# Fitting a nanobody to the helix and strands of a fungal CFEM protein

How do you grip a surface that is partly small and polar, partly broad and aromatic? On this CFEM domain-containing extracellular membrane protein from the Fusarium oxysporum species complex, a helical stretch of alanines and polar side chains lies beside strands bearing tyrosines and a tryptophan. A binder has to cover the nonpolar parts without stranding the polar ones.

Our binder is a nanobody, numbered sequentially along its chain, and each trial makes several mutations to the running best. All structures and outcomes here come from prediction, and real binding may differ.

Target: MQFLSLLVLLAPVASSCGDNTYRCKNPDKSTAEEQAVTTKICSSLGNGYCYCNHRAEWFCDTFGEDINKFKRSCEDQGENWYWVDC

Starting nanobody: EVQLVESGGGQVETGGSLRLSCQASGSTSSILLYAWFRQRPGKEREFVATIVISTDDTTYGSSVKGRFTISRDNAKSTVYLQMNSLKPEDTAVYYCYALLSNGNSWGQGTQVTVSS

Co-folded model of the target and the binder:
Amino acid sequence: MQFLSLLVLLAPVASSCGDNTYRCKNPDKSTAEEQAVTTKICSSLGNGYCYCNHRAEWFCDTFGEDINKFKRSCEDQGENWYWVDC
Amino acid sequence: EVQLVESGGGQVETGGSLRLSCQASGSTSSILLYAWFRQRPGKEREFVATIVISTDDTTYGSSVKGRFTISRDNAKSTVYLQMNSLKPEDTAVYYCYALLSNGNSWGQGTQVTVSS
Repeated sequence: MQFLSLLVLLAPVASSCGDNTYRCKNPDKSTAEEQAVTTKICSSLGNGYCYCNHRAEWFCDTFGEDINKFKRSCEDQGENWYWVDC
Repeated sequence: EVQLVESGGGQVETGGSLRLSCQASGSTSSILLYAWFRQRPGKEREFVATIVISTDDTTYGSSVKGRFTISRDNAKSTVYLQMNSLKPEDTAVYYCYALLSNGNSWGQGTQVTVSS
């Protein structure tokens, strides 16, 4: 009985985004422009995507060396570009 | 450019099942993922499920996990949402969505009504 309750609580609440999920952001750009940049970088790394519920935005699902590659690529887009996690 | 057309909505009793379909047309090779969203009466649109084309990974919103299943048929450029164990709170307009390399596309929506 105890583990059945624990399994229900733990297993079904997994979000669309887990750890090491990132999106490029720029306060001077539209959400569509941020998405285009995020999508370009994420696809170039061959990574998947997840939907971040509390931000209502698509994030890149990164692993290993791609974590720092994604972050640097966001910042390399120019002035005021940065990254956020879900 | 990608067009999405949903079908399969309707009315069903609590505990019942429905299967939604979404046919994609146009530049379908540009699709990175399919998703389903829904808008319940008086609520904001919310995430339901996604399938990522490159990995076939699926993820679900917490309120539907274990009851709903997203799947696709590449030959038909079609994505599906199998909805089981339906509840009145699943009543909503369901929208098909595709994330593209240079944008996104939304379907027109299909109404699902779950009666007590």

At the start, the nanobody's L33, A35, F37, T50, Y97 and L99 surround the target's W58, with Y97 also hydrogen bonding to it. Nanobody L32, L33 and L99 lie against target Y49, and framework residues F37 and F47 meet target Y51.

## The loops around target T39 and Y49

Trial 1 introduces V52D, L100I and S101L, which are predicted to improve binding. V52 only grazed the target, whereas D52 hydrogen bonds to the backbone of its Y49. L101 rests on target T39 and adds a backbone hydrogen bond that serine lacked. Nanobody L99 also reaches T39, I100 stays peripheral, and T59 leaves target S16. The new contacts plausibly share the credit, and this becomes the running best.

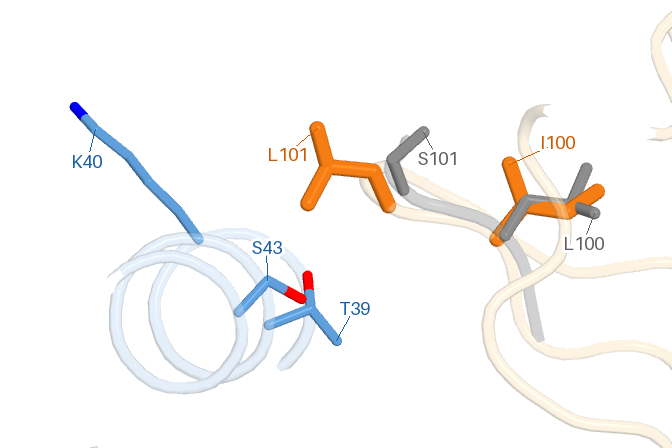
S101L and L100I near target T39, K40 and S43, with old side chains gray, new ones orange and target residues blue. These views use one predicted model apiece and draw its polar contacts as dashes; the discussion ignores those that don't recur across predictions.

In trial 2, the S54D, I100S, L101T form is expected to grip far less tightly. Positions 54 and 100 contribute little contact before or after. T101 gives up leucine's packing and backbone hydrogen bond at target T39, and nanobody L99 loses T39 too. In this pose, the smaller side chain may be unable to hold CDR3 against the helix.

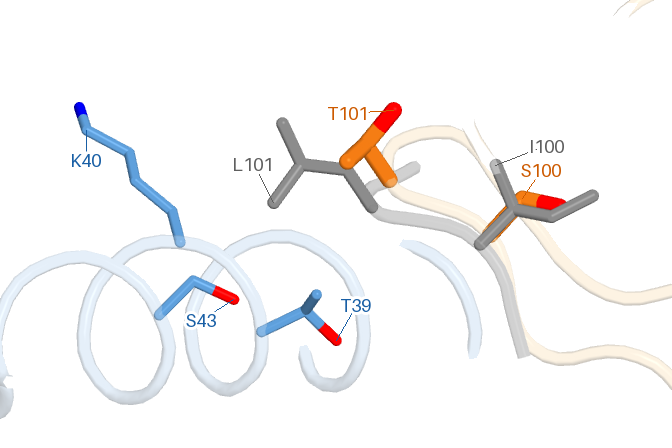
L101T and I100S beside target T39, K40 and S43.

Trial 3 brings L32P, D52E and N102V, and modelled affinity drops sharply. No reliable pose emerges, so any explanation rests on the old contacts. Proline could distort CDR1 where L32 lay against target T39 and Y49, and glutamate may overshoot the backbone that D52 reached.

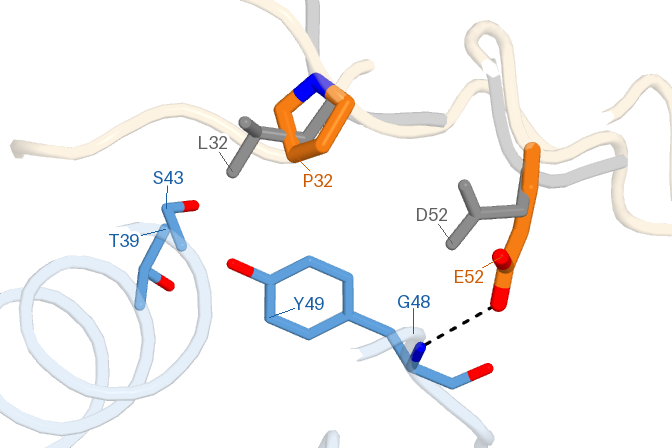
L32P and D52E with target T39, S43, G48 and Y49.

Introducing Y97F, L101E and N102R in trial 4 greatly impairs predicted binding. F97 still lies against target W58 but lacks the hydroxyl for a hydrogen bond. E101 loses leucine's hold on target T39, as does the neighbouring L99, and R102 finds no stable partner. Either the aromatic patch or the helix could account for the loss.

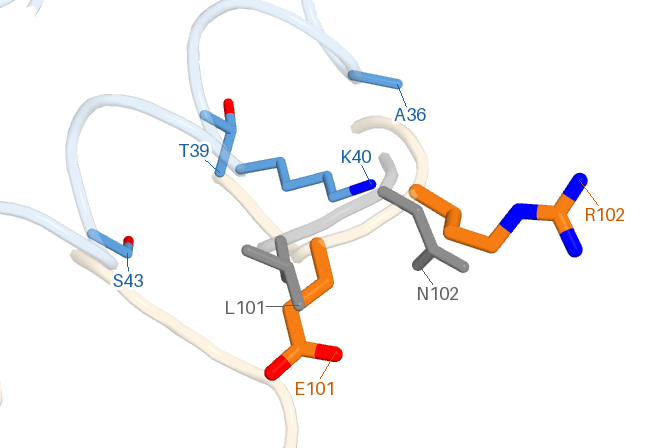
L101E and N102R near target A36, T39, K40 and S43.

## CDR2 and CDR3 at the edges of the site

The T50V, S54N, D57V form of trial 5 grips more tightly in the model. V50 keeps threonine's contact with target W58 while replacing a hydroxyl with a methyl, a sensible match for an aromatic ring. N54 now brushes target S43, and V57 the G46–G48 loop.

The pose also shifts. Nanobody L32 gains target A36, L33 gains T39 and F47 gains W58, while L99 leaves Y49 and L101 releases T39. No single mutation can claim the gain, and all are carried into the new running best.

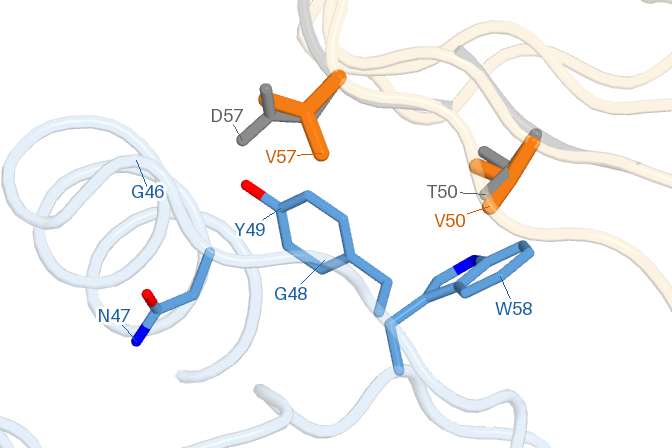
T50V and D57V near target G46–Y49 and W58, with the old binder laid onto the new pose.

Trial 6 adds I53V, L101T and N102T, and computed affinity improves, making this the running best. The contacts hardly explain why: position 53 stays clear of the target, while 101 and 102 only skim its helix near A32. L101T was also part of the loss in trial 2, but since the pose shift, leucine has had no hold on T39 to give up.

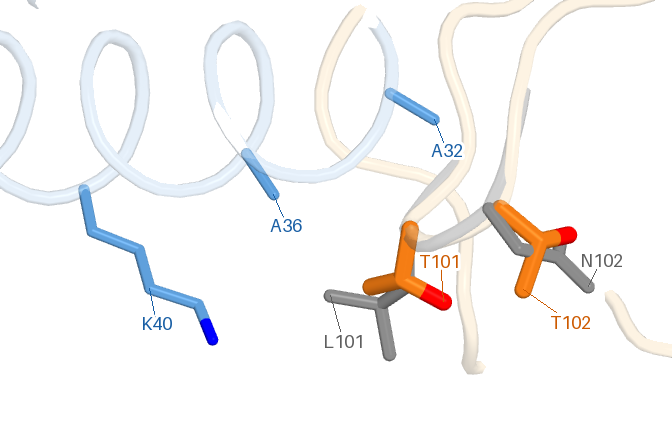
L101T and N102T beside target A32, A36 and K40.

## The pocket around target W58

When A35R, V50M and G103D are introduced in trial 7, predicted binding suffers badly and the model cannot place the nanobody with confidence. Its A35 and V50 both sat against target W58. Longer side chains probably crowd that ring, and arginine would also put a charge in a nonpolar pocket.

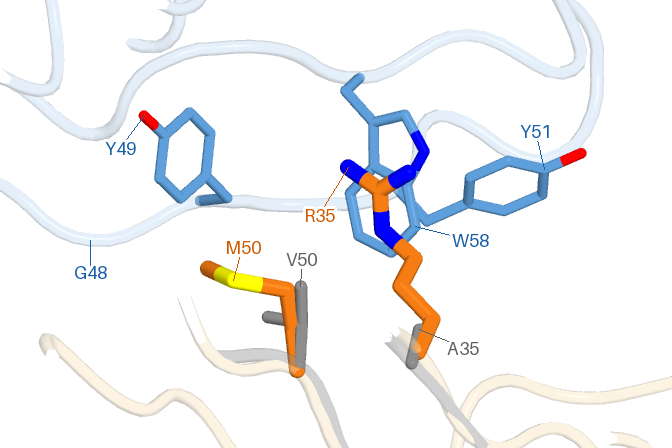
A35R and V50M near target Y49, Y51 and W58, overlaid on the earlier pose.

In trial 8, the T59N, Y97Q, L99F form is predicted to hold much more weakly. N59 keeps threonine's hydrogen bond to the backbone of target Y49 and adds one to D61, but no longer packs against Y49. Q97 still hydrogen bonds to target W58, without tyrosine's packing. F99 keeps target Q35 but trades W58 for A36, which nanobody L32 loses. Polar contacts apparently cannot make up for the lost packing.

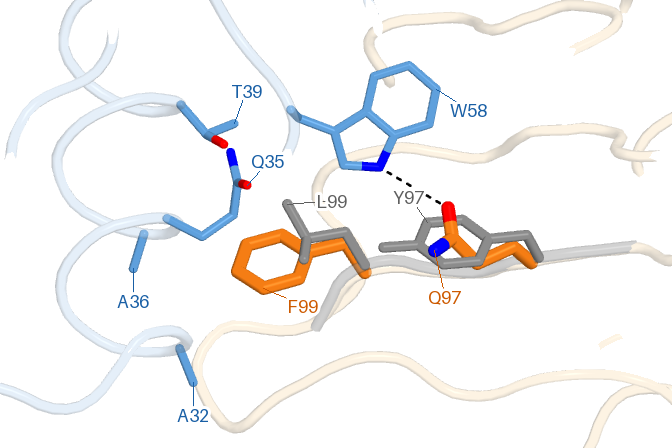
L99F and Y97Q with target Q35, A36, T39 and W58.

With L33F, T55K and G103A in trial 9, expected affinity falls steeply, and the pose is uncertain. L33 bridged target T39, Y49 and W58, a space that may not suit a rigid ring. Lysine is also much longer than T55, which nestled against target S43.

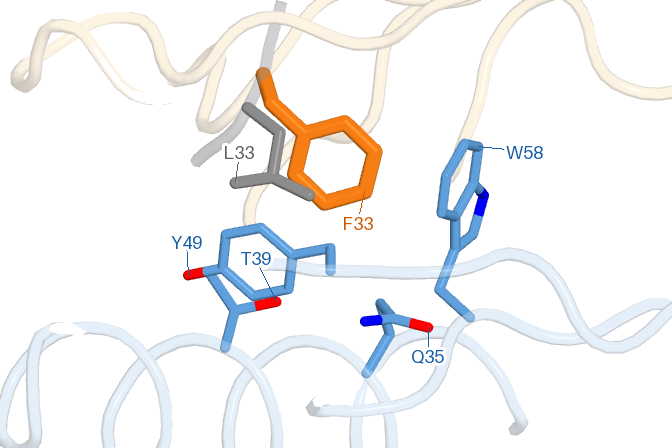
L33F among target Q35, T39, Y49 and W58.

Trial 10 introduces L32T, V50Y and G103F, which severely impair modelled binding and leave no dependable pose. Threonine offers less nonpolar surface than L32 laid on target A36 and T39. Tyrosine at 50, like methionine earlier, may be too large beside target W58.

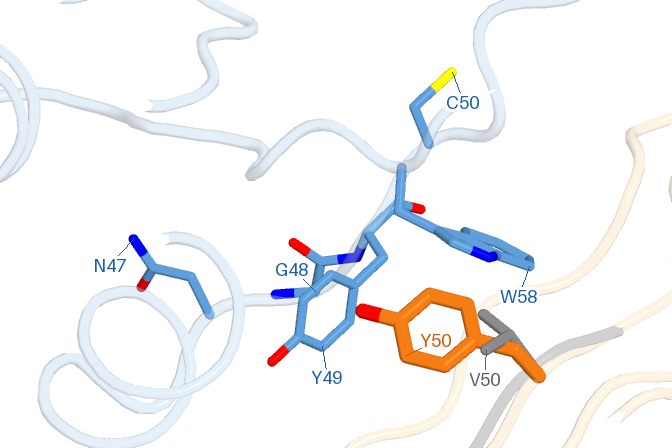
V50Y near target G48, Y49 and W58, overlaid on the earlier pose.

The L33F, Y97R, G103D form in trial 11 is expected to grip far more loosely, again without a trustworthy pose. Arginine replaces the ring that lay against target W58 with a flexible, charged chain. The other mutations have each appeared in a losing combination already, so the blame cannot be divided.

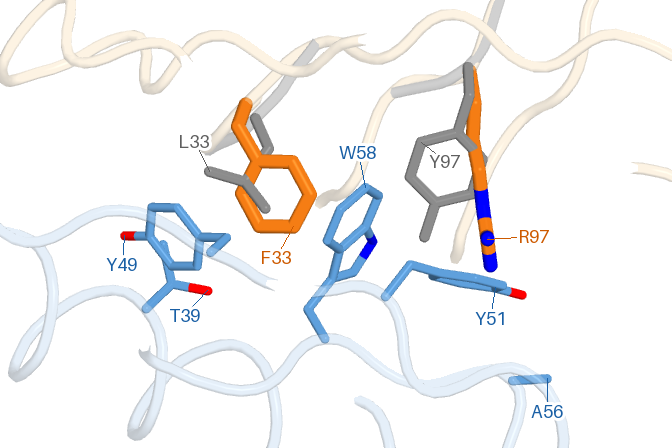
L33F and Y97R near target T39, Y49 and W58, overlaid on the earlier pose.

## The polar contacts at target S43, Y49 and W58

Trial 12 tries D52E, T55S and T59I, and predicted affinity is much worse, with no settled pose. In the running best, D52 hydrogen bonds to target S43 and Y49, a geometry that an extra methylene could spoil. Serine removes a methyl from T55, which met S43, and isoleucine lacks the hydroxyl that T59 can offer the Y49 backbone.

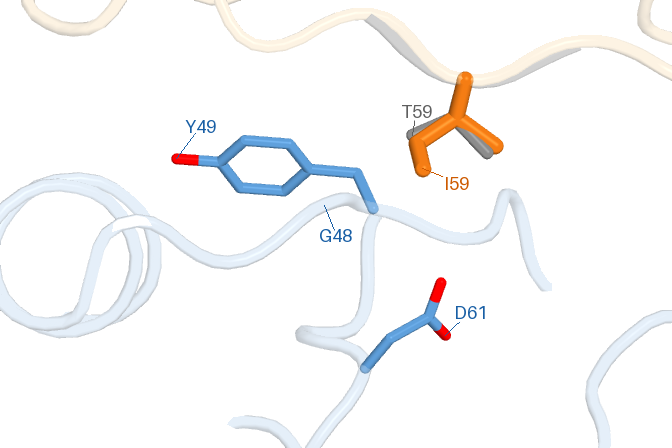
T59I beside target G48, Y49 and D61, overlaid on the earlier pose.

Introducing D52N, Y97H and L99Y in trial 13 sharply weakens computed binding, and the placement is unreliable. Asparagine keeps aspartate's size but changes its charge and hydrogen bonding. Histidine has less reach toward target W58 than tyrosine, while Y99 may be too bulky for leucine's place between target Q35 and W58.

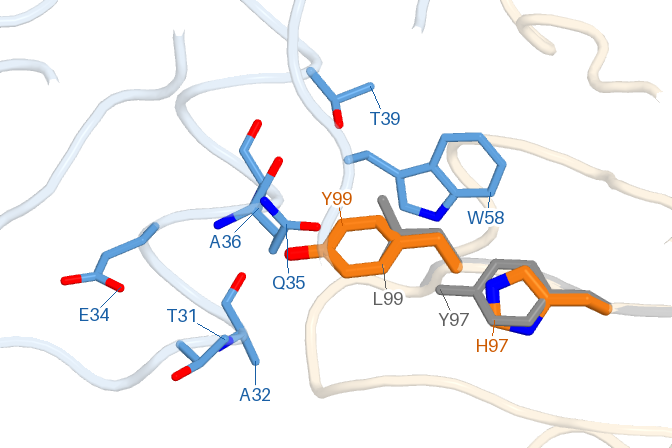
L99Y and Y97H near target Q35, T39 and W58, overlaid on the earlier pose.

## CDR1 and CDR3 between helix and strands

In trial 14, the L33G, Y97D, T101P form grips far less tightly in the model and adopts a different pose. D97 still hydrogen bonds to and packs against target W58, and the P101 backbone finds target S43. G33, however, only grazes target V13 and W58. Losing leucine's bridge between helix and strands may be what lets the binder move.

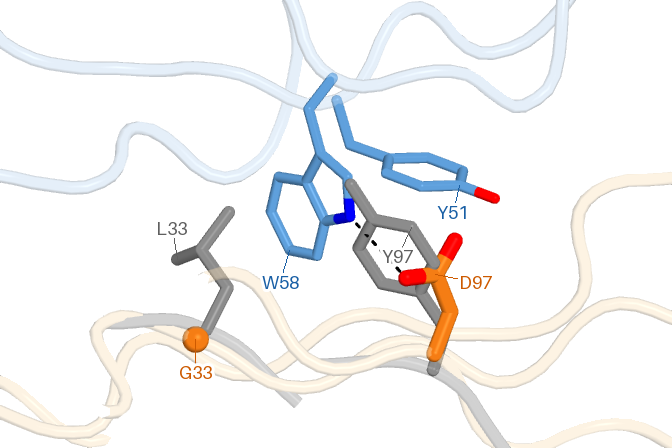
L33G and Y97D near target Y51 and W58, with the old binder laid onto the new pose.

Trial 15 brings L33I, Y97A and T101S, and expected affinity declines greatly. I33 keeps target Y49 and W58 but misses T39, A97 loses W58, and S101 remains marginal. New hydrogen bonds, from nanobody N54 to target S43 and from N104 to W58, do not appear to compensate.

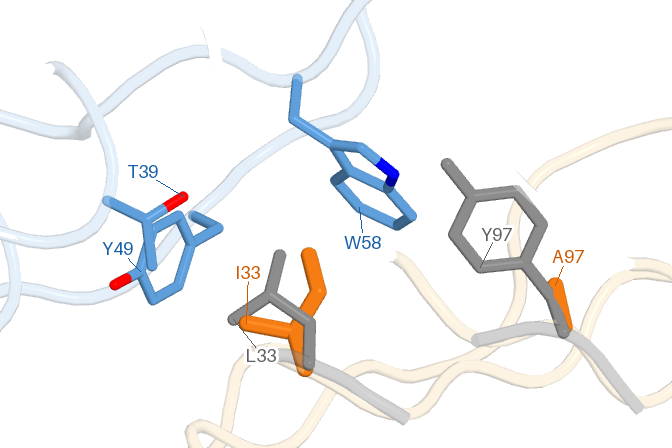
L33I and Y97A with target T39, Y49 and W58.

When Y97L, L99V and G103N are introduced in trial 16, predicted binding is strongly impaired. L97 touches target W58 but cannot hydrogen bond to it. V99 retains target Q35 and W58 with a smaller side chain, and N103 loses glycine's faint contact with target A32. Alongside trial 8, this suggests that position 97 needs both packing and a polar group.

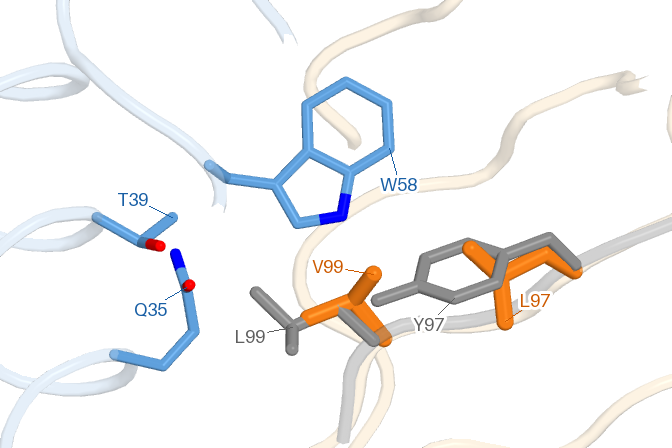
L99V and Y97L beside target Q35, T39 and W58.

The D52H, N54L, L99Y form of trial 17 is modelled to hold far more weakly, with no convincing pose. Histidine is unlikely to copy aspartate's hydrogen bonds to target S43 and Y49, and tyrosine may again crowd position 99. N54 only brushed S43, so its role is unclear.

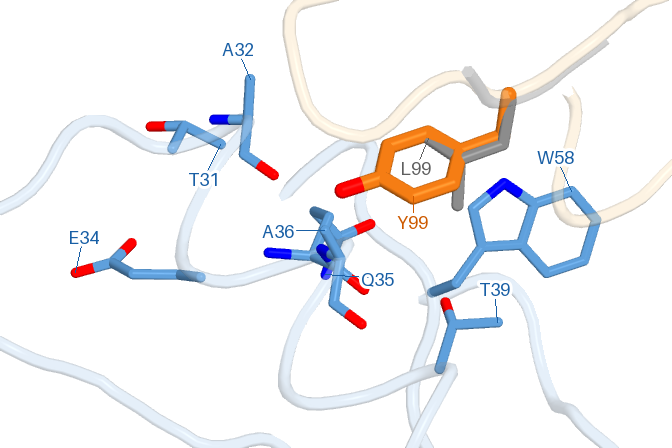
L99Y near target Q35, T39 and W58, overlaid on the earlier pose.

Trial 18 makes L32I, L33Y and T102N. Predicted affinity is far lower, and the pose is unresolved. Both leucines lay against target T39, where isoleucine's earlier branch and tyrosine's ring may fit poorly. T102 had little contact to lose.

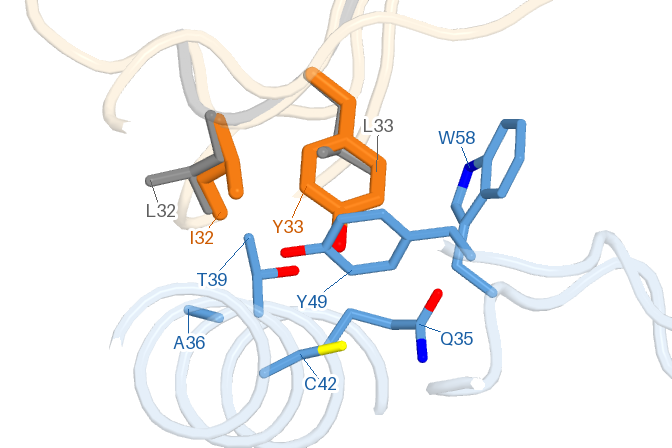
L33Y and L32I near target A36, T39, Y49 and W58, overlaid on the earlier pose.

## What this target wants

The best design comes from trial 6 and carries T50V, V52D, I53V, S54N, D57V, L100I, S101T and N102T. It is predicted to bind far better than the starting nanobody, with a confidently modelled interface.

Final nanobody: EVQLVESGGGQVETGGSLRLSCQASGSTSSILLYAWFRQRPGKEREFVAVIDVNTDVTTYGSSVKGRFTISRDNAKSTVYLQMNSLKPEDTAVYYCYALITTGNSWGQGTQVTVSS

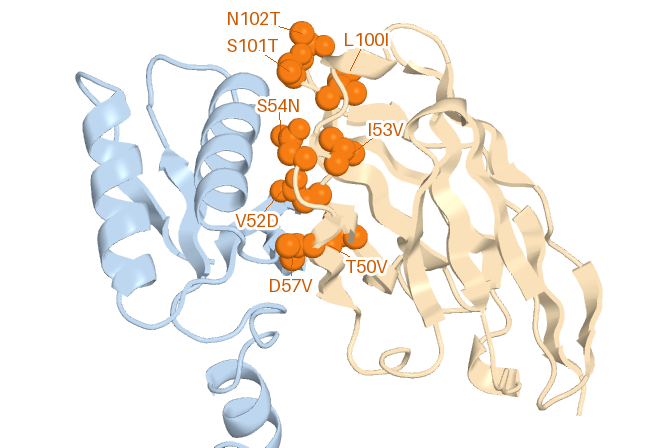
The final complex, with the target pale blue, the binder pale orange and side chains that differ from the start as orange spheres.

The predictions favor a close, nonpolar pocket around target W58. On the nanobody, that means compact A35 and V50, framework phenylalanines 37 and 47, which also cover target Y51, and a tyrosine at 97 for both packing and hydrogen bonding. They favor leucines along the target helix: L32 on A36 and T39, L33 spanning T39, Y49 and W58, and L99 between Q35 and W58.

At target S43 and Y49, the preferred partners are short and polar, namely the nanobody's D52, T55 and T59. Its positions 53, 54, 57 and 100–102 make little or no contact and have accepted some change.

Because mutations always came in groups, the warnings for individual positions are inferences. The predictions argue against bulk at 35 and 50, aromatic rings at 33 and 99, replacing D52 or Y97, and giving up packing in exchange for extra hydrogen bonds.